# Mutating a minibinder against ImmR

The target is the HTH-type transcriptional regulator ImmR from Blautia.

Target sequence: MGNRLRILRKTRNLTQEVVSSELGISQQTLSRCEIDITTLQIDLLYKIAQYYNVSTDYILGLSDNKWTTEQNILVNQFFLKYQDIFEAFEALDDYDKELIRGLIAQMKKIKNERY

Starting binder: SFEEEKEKLIEDLEKLAEDAQKDKDKREKELKESGGSDEDIERLKRIYRIIEFFIASEILQVILS

This is the structural model for those sequences.
């Protein structure tokens, strides 16, 4: 139940002391919530969701989807915008496809060097 | 920090998208001025739509990470 809060904290390599200080609560309060999510007040739930940038449903164990409502909207808009992309790509000749593959490789290099 | 690195990566990818759009506009103008056919222009648009898709996909993946 509250195990997801502990996982979120530990995957970011943070201590309870640091997280509780940033949330404006006692370390004891955070520890209780990490053990039993039902002790969590709604205003603190909101702060925690924003702090970790995950959905409240994920924190509460109601969904496995970490994406916020805003993030889900962005994903849906992306798929709607590019529904035809496979067909557009297959309409290209081999020269154009190779140019695009080169661009993709360049983008992956930028991502790997930054991330 | 992790969040600062994500923001910088998104900025770099957005810059890449802007540069691609400028390149598309330049190539489209040159193509029209050189007497390029409507089919040539549509091929150019398809290429840049696919480039736009991959850049947007990378940006989305960073946002979701």
């Amino acid at each position: 139940m509250g195990n997801r809060l502990r996982i979120l904290r530990k995957t970011r390599n943070l201590t309870q002391e640091v997280v509780s200080s940033e949330l404006g609560i006692s370390q004891q309060t955070l520890s209780r919530c990490e053990i039993d999510i039902t002790t969590l007040q709604i205003d603190l739930l909101y702060k925690i969701a924003q702090y970790y940038n995950v959905s409240t449903d994920y924190i509460l164990g109601l969904s496995d989807n970490k994406w916020t409502t805003e993030q889900n909207i962005l994903v849906n808009q992306f798929f709607l915008k590019y529904q035809d992309i496979f067909e557009a790509f297959e309409a290209l000749d081999d020269y154009d496809k190779e140019l695009i593959r080169g661009l993709i490789a360049q983008m992956k290099k930028i991502k790997n060097e930054r991330y | 920090s992790f969040e600062e690195e994500k923001e910088k990566l998104i900025e770099d990818l957005e810059k890449l998208a802007e540069d691609a759009q400028k390149d598309k506009d330049k190539r489209e103008k040159e193509l029209k001025e050189s007497g390029g056919s409507d089919e040539d222009i549509e091929r150019l648009k398809r290429i840049y739509r696919i480039i736009e898709f991959f850049i947007a996909s990378e940006i989305l993946q960073v946002i979701l990470s």

All structures and binding outcomes here come from computational prediction, not laboratory measurement.

## F to R at position 2, L to E at 9, S to P at 57

Binder F2 rests on target Y115, L9 on target K111 and R114, and S57 on target F78. How does this mutant compare with the start?

Predicted binding is greatly reduced, and no reliable complex emerges. Proline probably disrupts the binder's second helix, though the other mutations may contribute.

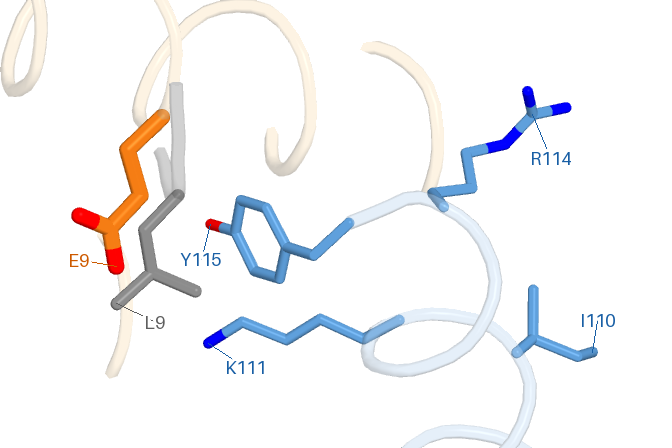
L to E at 9 near target K111 and R114, with the old side chain gray, the new orange and target residues blue. Each close-up shows one of several predicted models, with close polar atoms joined by dashes; the text goes by what most predictions agree on, which may be fewer bonds.

## I to V at position 55, L to F at 64, S to L at 65

I55 contacts target M107, L64 lies against target W67, Q71 and V75, and S65 hydrogen-bonds to target Y115. What do these hydrophobic replacements do?

The modelled interface deteriorates. V55 and F64 keep the same partners, but L65 has none. Losing serine's hydrogen bond may explain part of the decline.

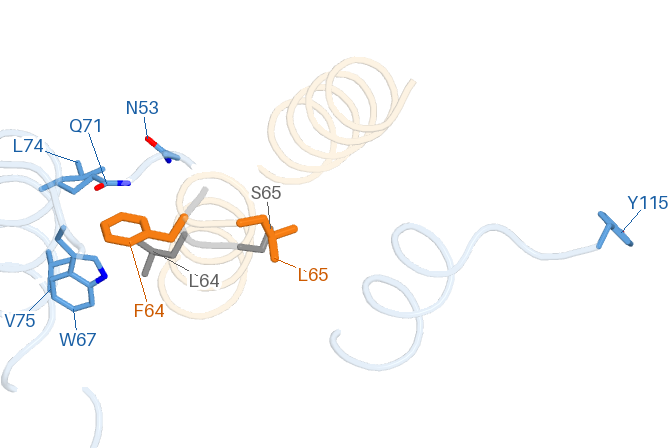
L to F at 64 and S to L at 65, with target W67, Q71, V75 and Y115.

## K to Y at position 8, E to W at 52, S to W at 65

K8 grazes target R114, while S65 bonds to target Y115. E52 forms a salt bridge with target K81 and hydrogen-bonds to target Y82. Can aromatics substitute?

The mutant is predicted to weaken binding. All three rings only brush the target. Tryptophan cannot pair with K81's positive charge as glutamate does, a likely cost.

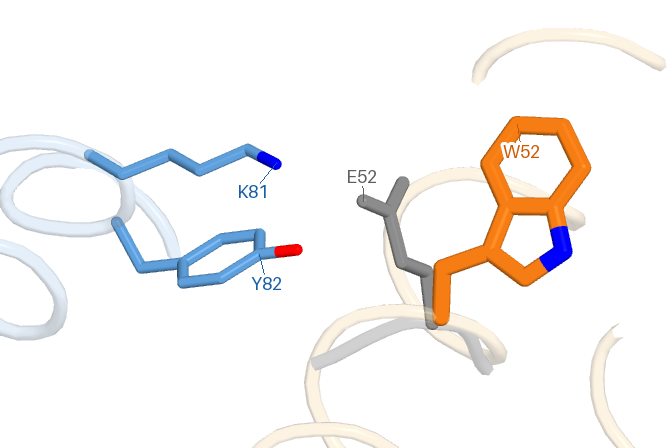
E to W at 52, with target K81 and Y82.

## R to L at position 46, E to S at 52, L to K at 64

R46 lightly touches target A88, A91 and L92, E52 pairs with target K81, and L64 covers target W67 and V75. What follows?

Predicted binding falls sharply, leaving no dependable placement. Removing a salt bridge and putting charge on a hydrophobic patch could both hurt.

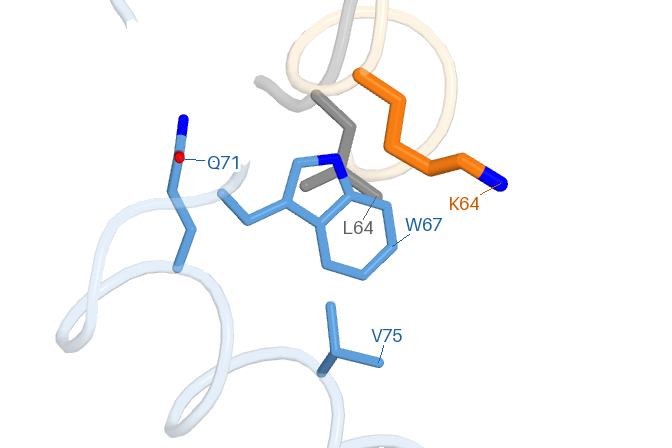
L to K at 64, with target W67, Q71 and V75.

## D to N at position 12, A to P at 56, I to L at 63

D12 pairs with target R114, A56 sits against target F78 and Y82, and I63's backbone bonds to target Q71. How does the interface respond?

It deteriorates severely in the model, with no trustworthy arrangement. Proline, unable to donate a backbone hydrogen bond, is again the likeliest cause. The start remains the best design so far.

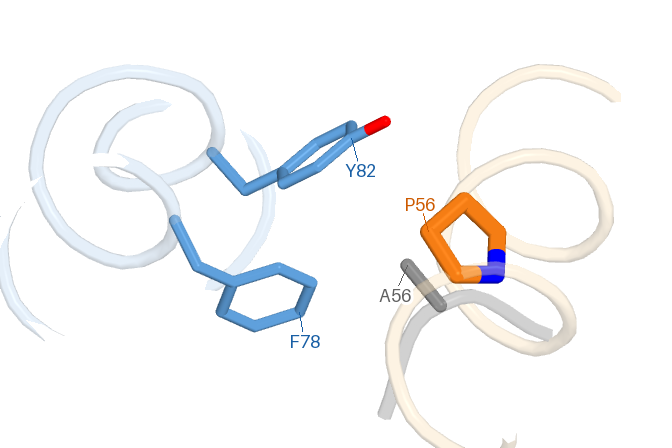
A to P at 56, with target F78 and Y82.

## L to D at position 16, R to Y at 49, I to L at 51

L16 touches target M107, and I51 target L103. R49 contacts target Y82, pairs with D84 and bonds to K81's backbone. What does this exchange bring?

Predicted binding is improved, making this the best design so far. Y49 lies across target Y82, D84, I85 and A88 and bonds to D84's backbone. D16 still touches M107, which L51 now reaches too. The ring's broad packing may outweigh the lost salt bridge, but no mutation is tested alone.

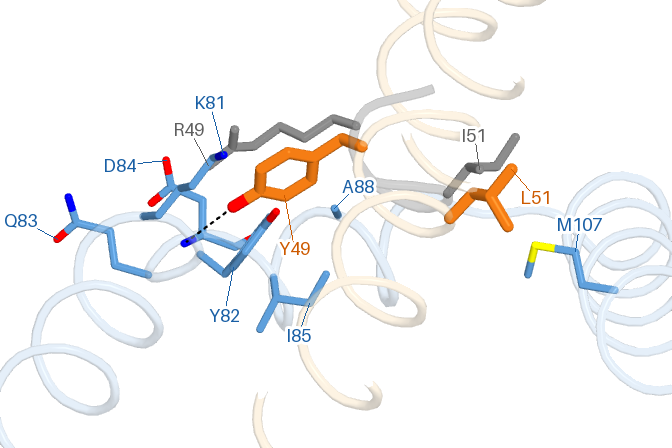
R to Y at 49 and I to L at 51, with target Y82, D84, I85, A88 and M107.

## E to Q at position 5, L to E at 9, E to D at 52

E5 has no lasting partner, L9 now only grazes target K111, and E52 holds target K81 and Y82. Does a shorter acid matter?

Predicted binding is essentially unchanged, and the mutant is set aside. D52 keeps both partners and adds a backbone hydrogen bond to Y82. Q5 and E9 remain peripheral.

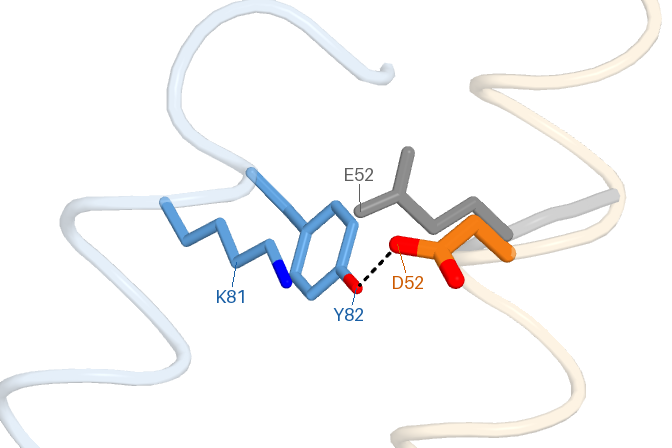
E to D at 52, with target K81 and Y82.

## D to E at position 12, F to Q at 53, S to E at 65

D12 skims target R114, S65 now lacks a partner, and F53 nestles among target F78, Y82 and I85. What is the effect?

The modelled interface deteriorates greatly. E12 gains a salt bridge with R114, but Q53 retains only I85. A polar amide probably suits this aromatic cluster poorly.

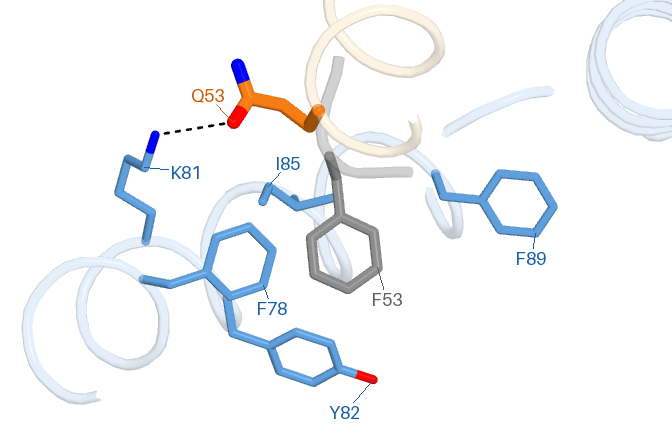
F to Q at 53, with target F78, Y82 and I85.

## Y to H at position 49, E to D at 52, F to L at 54

Y49 spans target Y82, D84, I85 and A88, E52 holds target K81 and Y82, and F54 meets target F89 and I104. How do smaller residues fare?

Predicted binding stays about level, so nothing is adopted. H49 touches Y82 and bonds to D84, D52 keeps its partners, and L54 barely reaches I104. Binder F53 picks up F89, perhaps compensating.

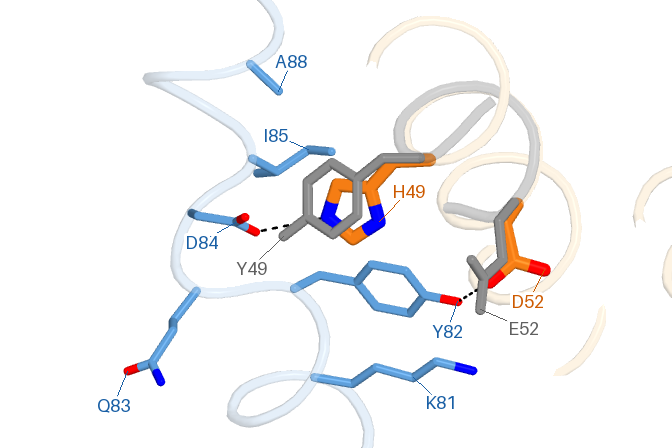
Y to H at 49 and E to D at 52, with target K81, Y82 and D84.

## E to W at position 52, L to M at 64, S to Y at 65

E52 pairs with target K81, L64 covers target W67, Q71 and V75, and S65 is unengaged. What happens?

Predicted binding is reduced. M64 preserves its contacts and Y65 finds none. W52 makes only a backbone bond to target Y82, again pointing to the missing acid.

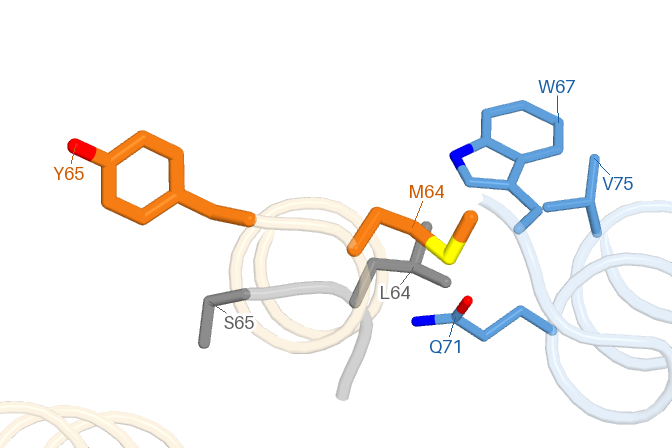
L to M at 64 and S to Y at 65, with target W67, Q71 and V75.

## L to M at position 9, E to D at 52, F to H at 54

L9 brushes target K111, E52 engages target K81 and Y82, and F54 touches target F89 and I104. Where does this mutant land?

The modelled interface is about as good as before, and the best design so far stands. M9 sits free, D52 keeps its partners, and H54 retains I104. Phenylalanine seems dispensable at 54.

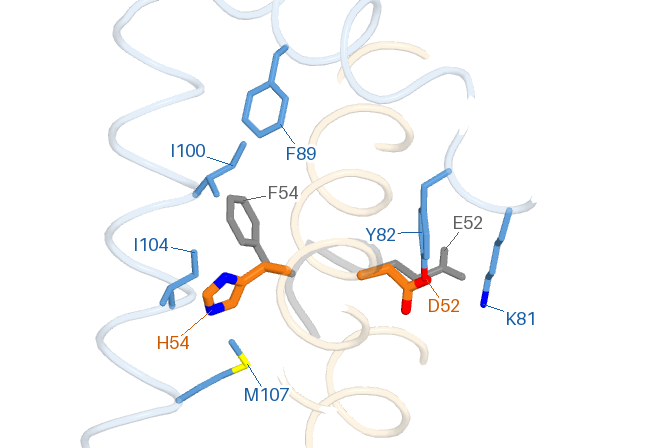
E to D at 52 and F to H at 54, with target K81, Y82, F89 and I104.

## L to R at position 13, I to K at 47, A to K at 56

L13 grazes target K111, I47 contacts target D96 and I100, and A56 faces target F78 and Y82. What does added positive charge do?

It is predicted to weaken binding. R13 skims target M107, K56 keeps its neighbors, and K47 loses I100. Binder R43 also loses its salt bridge with D96, possibly because lysine crowds it.

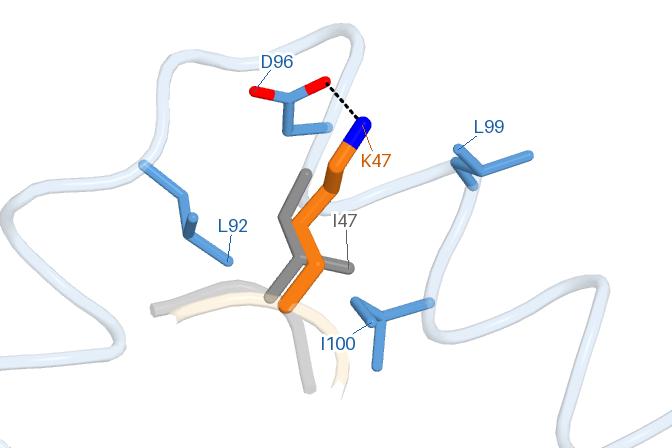
I to K at 47, with target D96 and I100.

## R to L at position 43, R to S at 46, E to D at 52

R43 pairs with target D96, R46 lies along target A88, A91 and L92, and E52 holds target K81 and Y82. What results?

Predicted binding drops steeply and the binder shifts. L43 and S46 lose contact, and D52 keeps only its bond to Y82. Since D52 is tolerated elsewhere, losing the arginines is the probable cause.

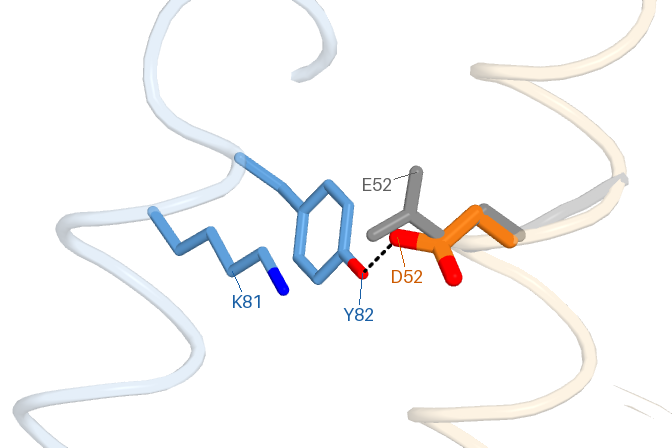
E to D at 52 with target K81 and Y82, the old binder overlaid on the new pose.

## K to R at position 6, F to L at 53, A to E at 56

K6 is unengaged, F53 touches target F78, Y82 and I85, and A56 touches the same two aromatics. How does this combination perform?

The modelled interface deteriorates. R6 brushes target N53, and L53 keeps its partners. E56 bonds to target K81 and Y82, but binder E52 loses its side-chain bonds to them. The acids may compete, and leucine may fill the site less well.

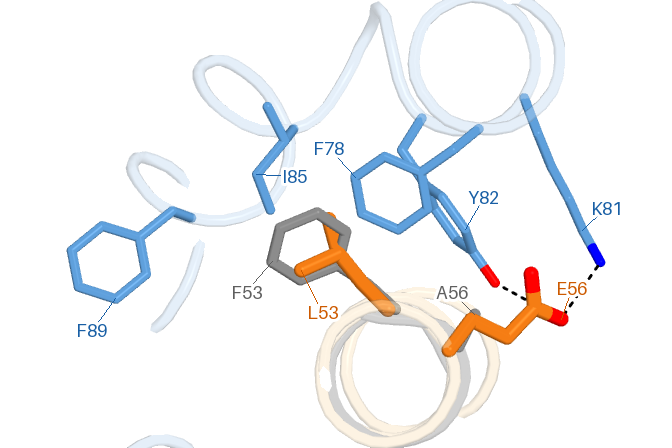
F to L at 53 and A to E at 56, with target F78, K81, Y82 and I85.

## K to Q at position 15, I to A at 47, E to D at 52

K15 has no steady partner, I47 touches target D96 and I100, and E52 holds target K81 and Y82. What does trimming them do?

Predicted binding is improved, and this becomes the best design so far. Q15 meets target R114, A47 sits against target L99 and I100, and D52 keeps its partners. Binder D12 and D16 engage target K111. Removing lysine may ease repulsion from this basic patch, while alanine may allow a closer fit.

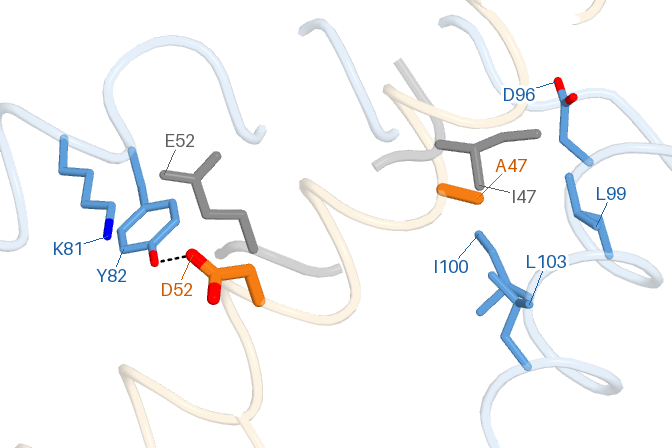
I to A at 47 and E to D at 52, with target K81, Y82, L99 and I100.

## L to I at position 44, R to F at 46, F to W at 53

L44 touches target L99, R46 now pairs with target D96, and F53 sits among target F78, Y82 and I85. How do the replacements fit?

The mutant is predicted to weaken binding. W53 keeps its partners, but I44 loses L99, and F46 trades the salt bridge for packing on target L92. Those losses, with loosened contacts along the binder's first helix, plausibly contribute.

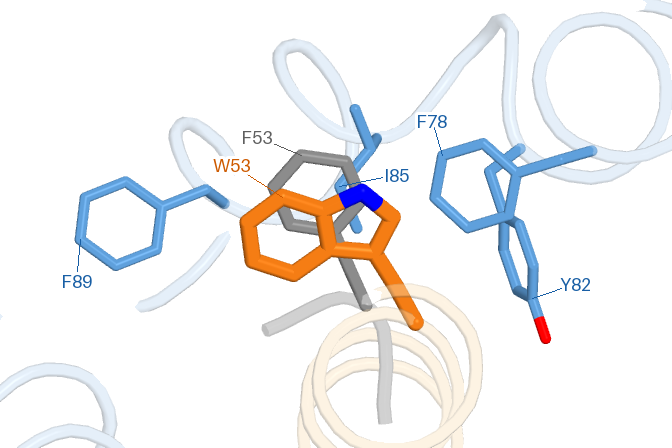
F to W at 53, with target F78, Y82 and I85.

## D to E at position 19, L to H at 44, L to M at 60

D19 touches target I110 and pairs with R114, L44 meets target L99, and L60 covers target L74, V75 and F78. What is the outcome?

Predicted binding is reduced. E19 keeps R114 but loses I110, while H44 and M60 retain their partners. These modest changes do not clearly explain the decline.

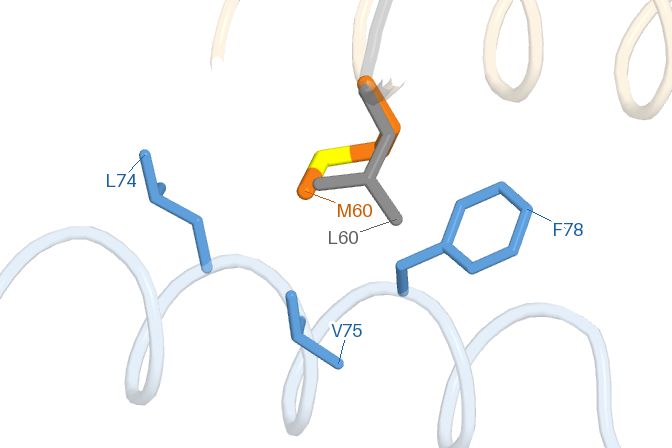
L to M at 60, with target L74, V75 and F78.

## D to E at position 23, F to Y at 54, I to E at 63

D23 contacts target M107, F54 target F89, and I63 target Q71 and L74. How does this mutant compare?

The modelled interface deteriorates. E23 loses contact, and Y54 merely brushes target I104 and K108. E63 keeps its partners but places charge beside hydrophobic L74. The binder's first helix also loses packing, which may matter.

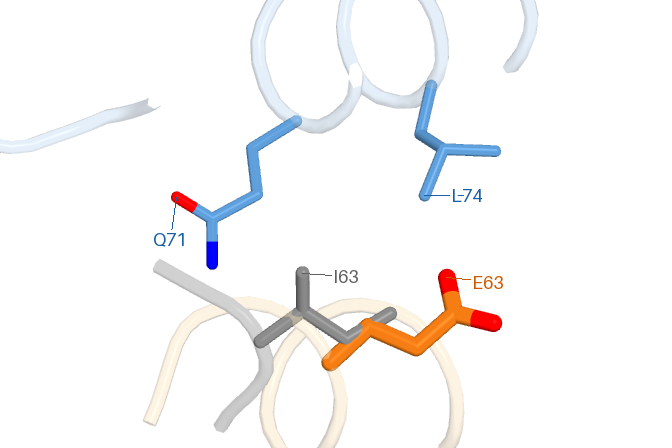
I to E at 63, with target Q71 and L74.

## What the target wants

The best design overall carries Q15, D16, A47, Y49, L51 and D52, and its predicted binding is greatly improved over the start.

Final binder: SFEEEKEKLIEDLEQDAEDAQKDKDKREKELKESGGSDEDIERLKRAYYILDFFIASEILQVILS

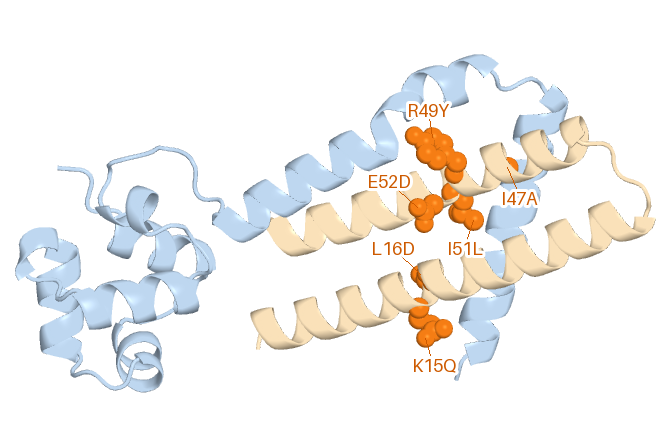
The final complex, with the target pale blue, the binder pale orange and mutated side chains as orange spheres.

The predictions favor a hydrophobic face on the binder's second helix. F53 fits among target F78, Y82 and I85, and Y49 lies alongside, although histidine is tolerated there. Small residues at 47 and 56 suit the close packing. I50, L60 and L64 cover further hydrophobic surface, though I50 is never varied.

Around that face, the predictions favor complementary charges: an acid at 52 for target K81, arginines at 43 and 46 for target D93 and D96, and acids at 12, 16 and 19 for target K111 and R114.

They disfavor proline within the second helix, glutamine at 53, lysine at 47, 56 or 64, and loss of the acid at 52 or the arginines. Because mutations always come in groups, each preference remains an inference.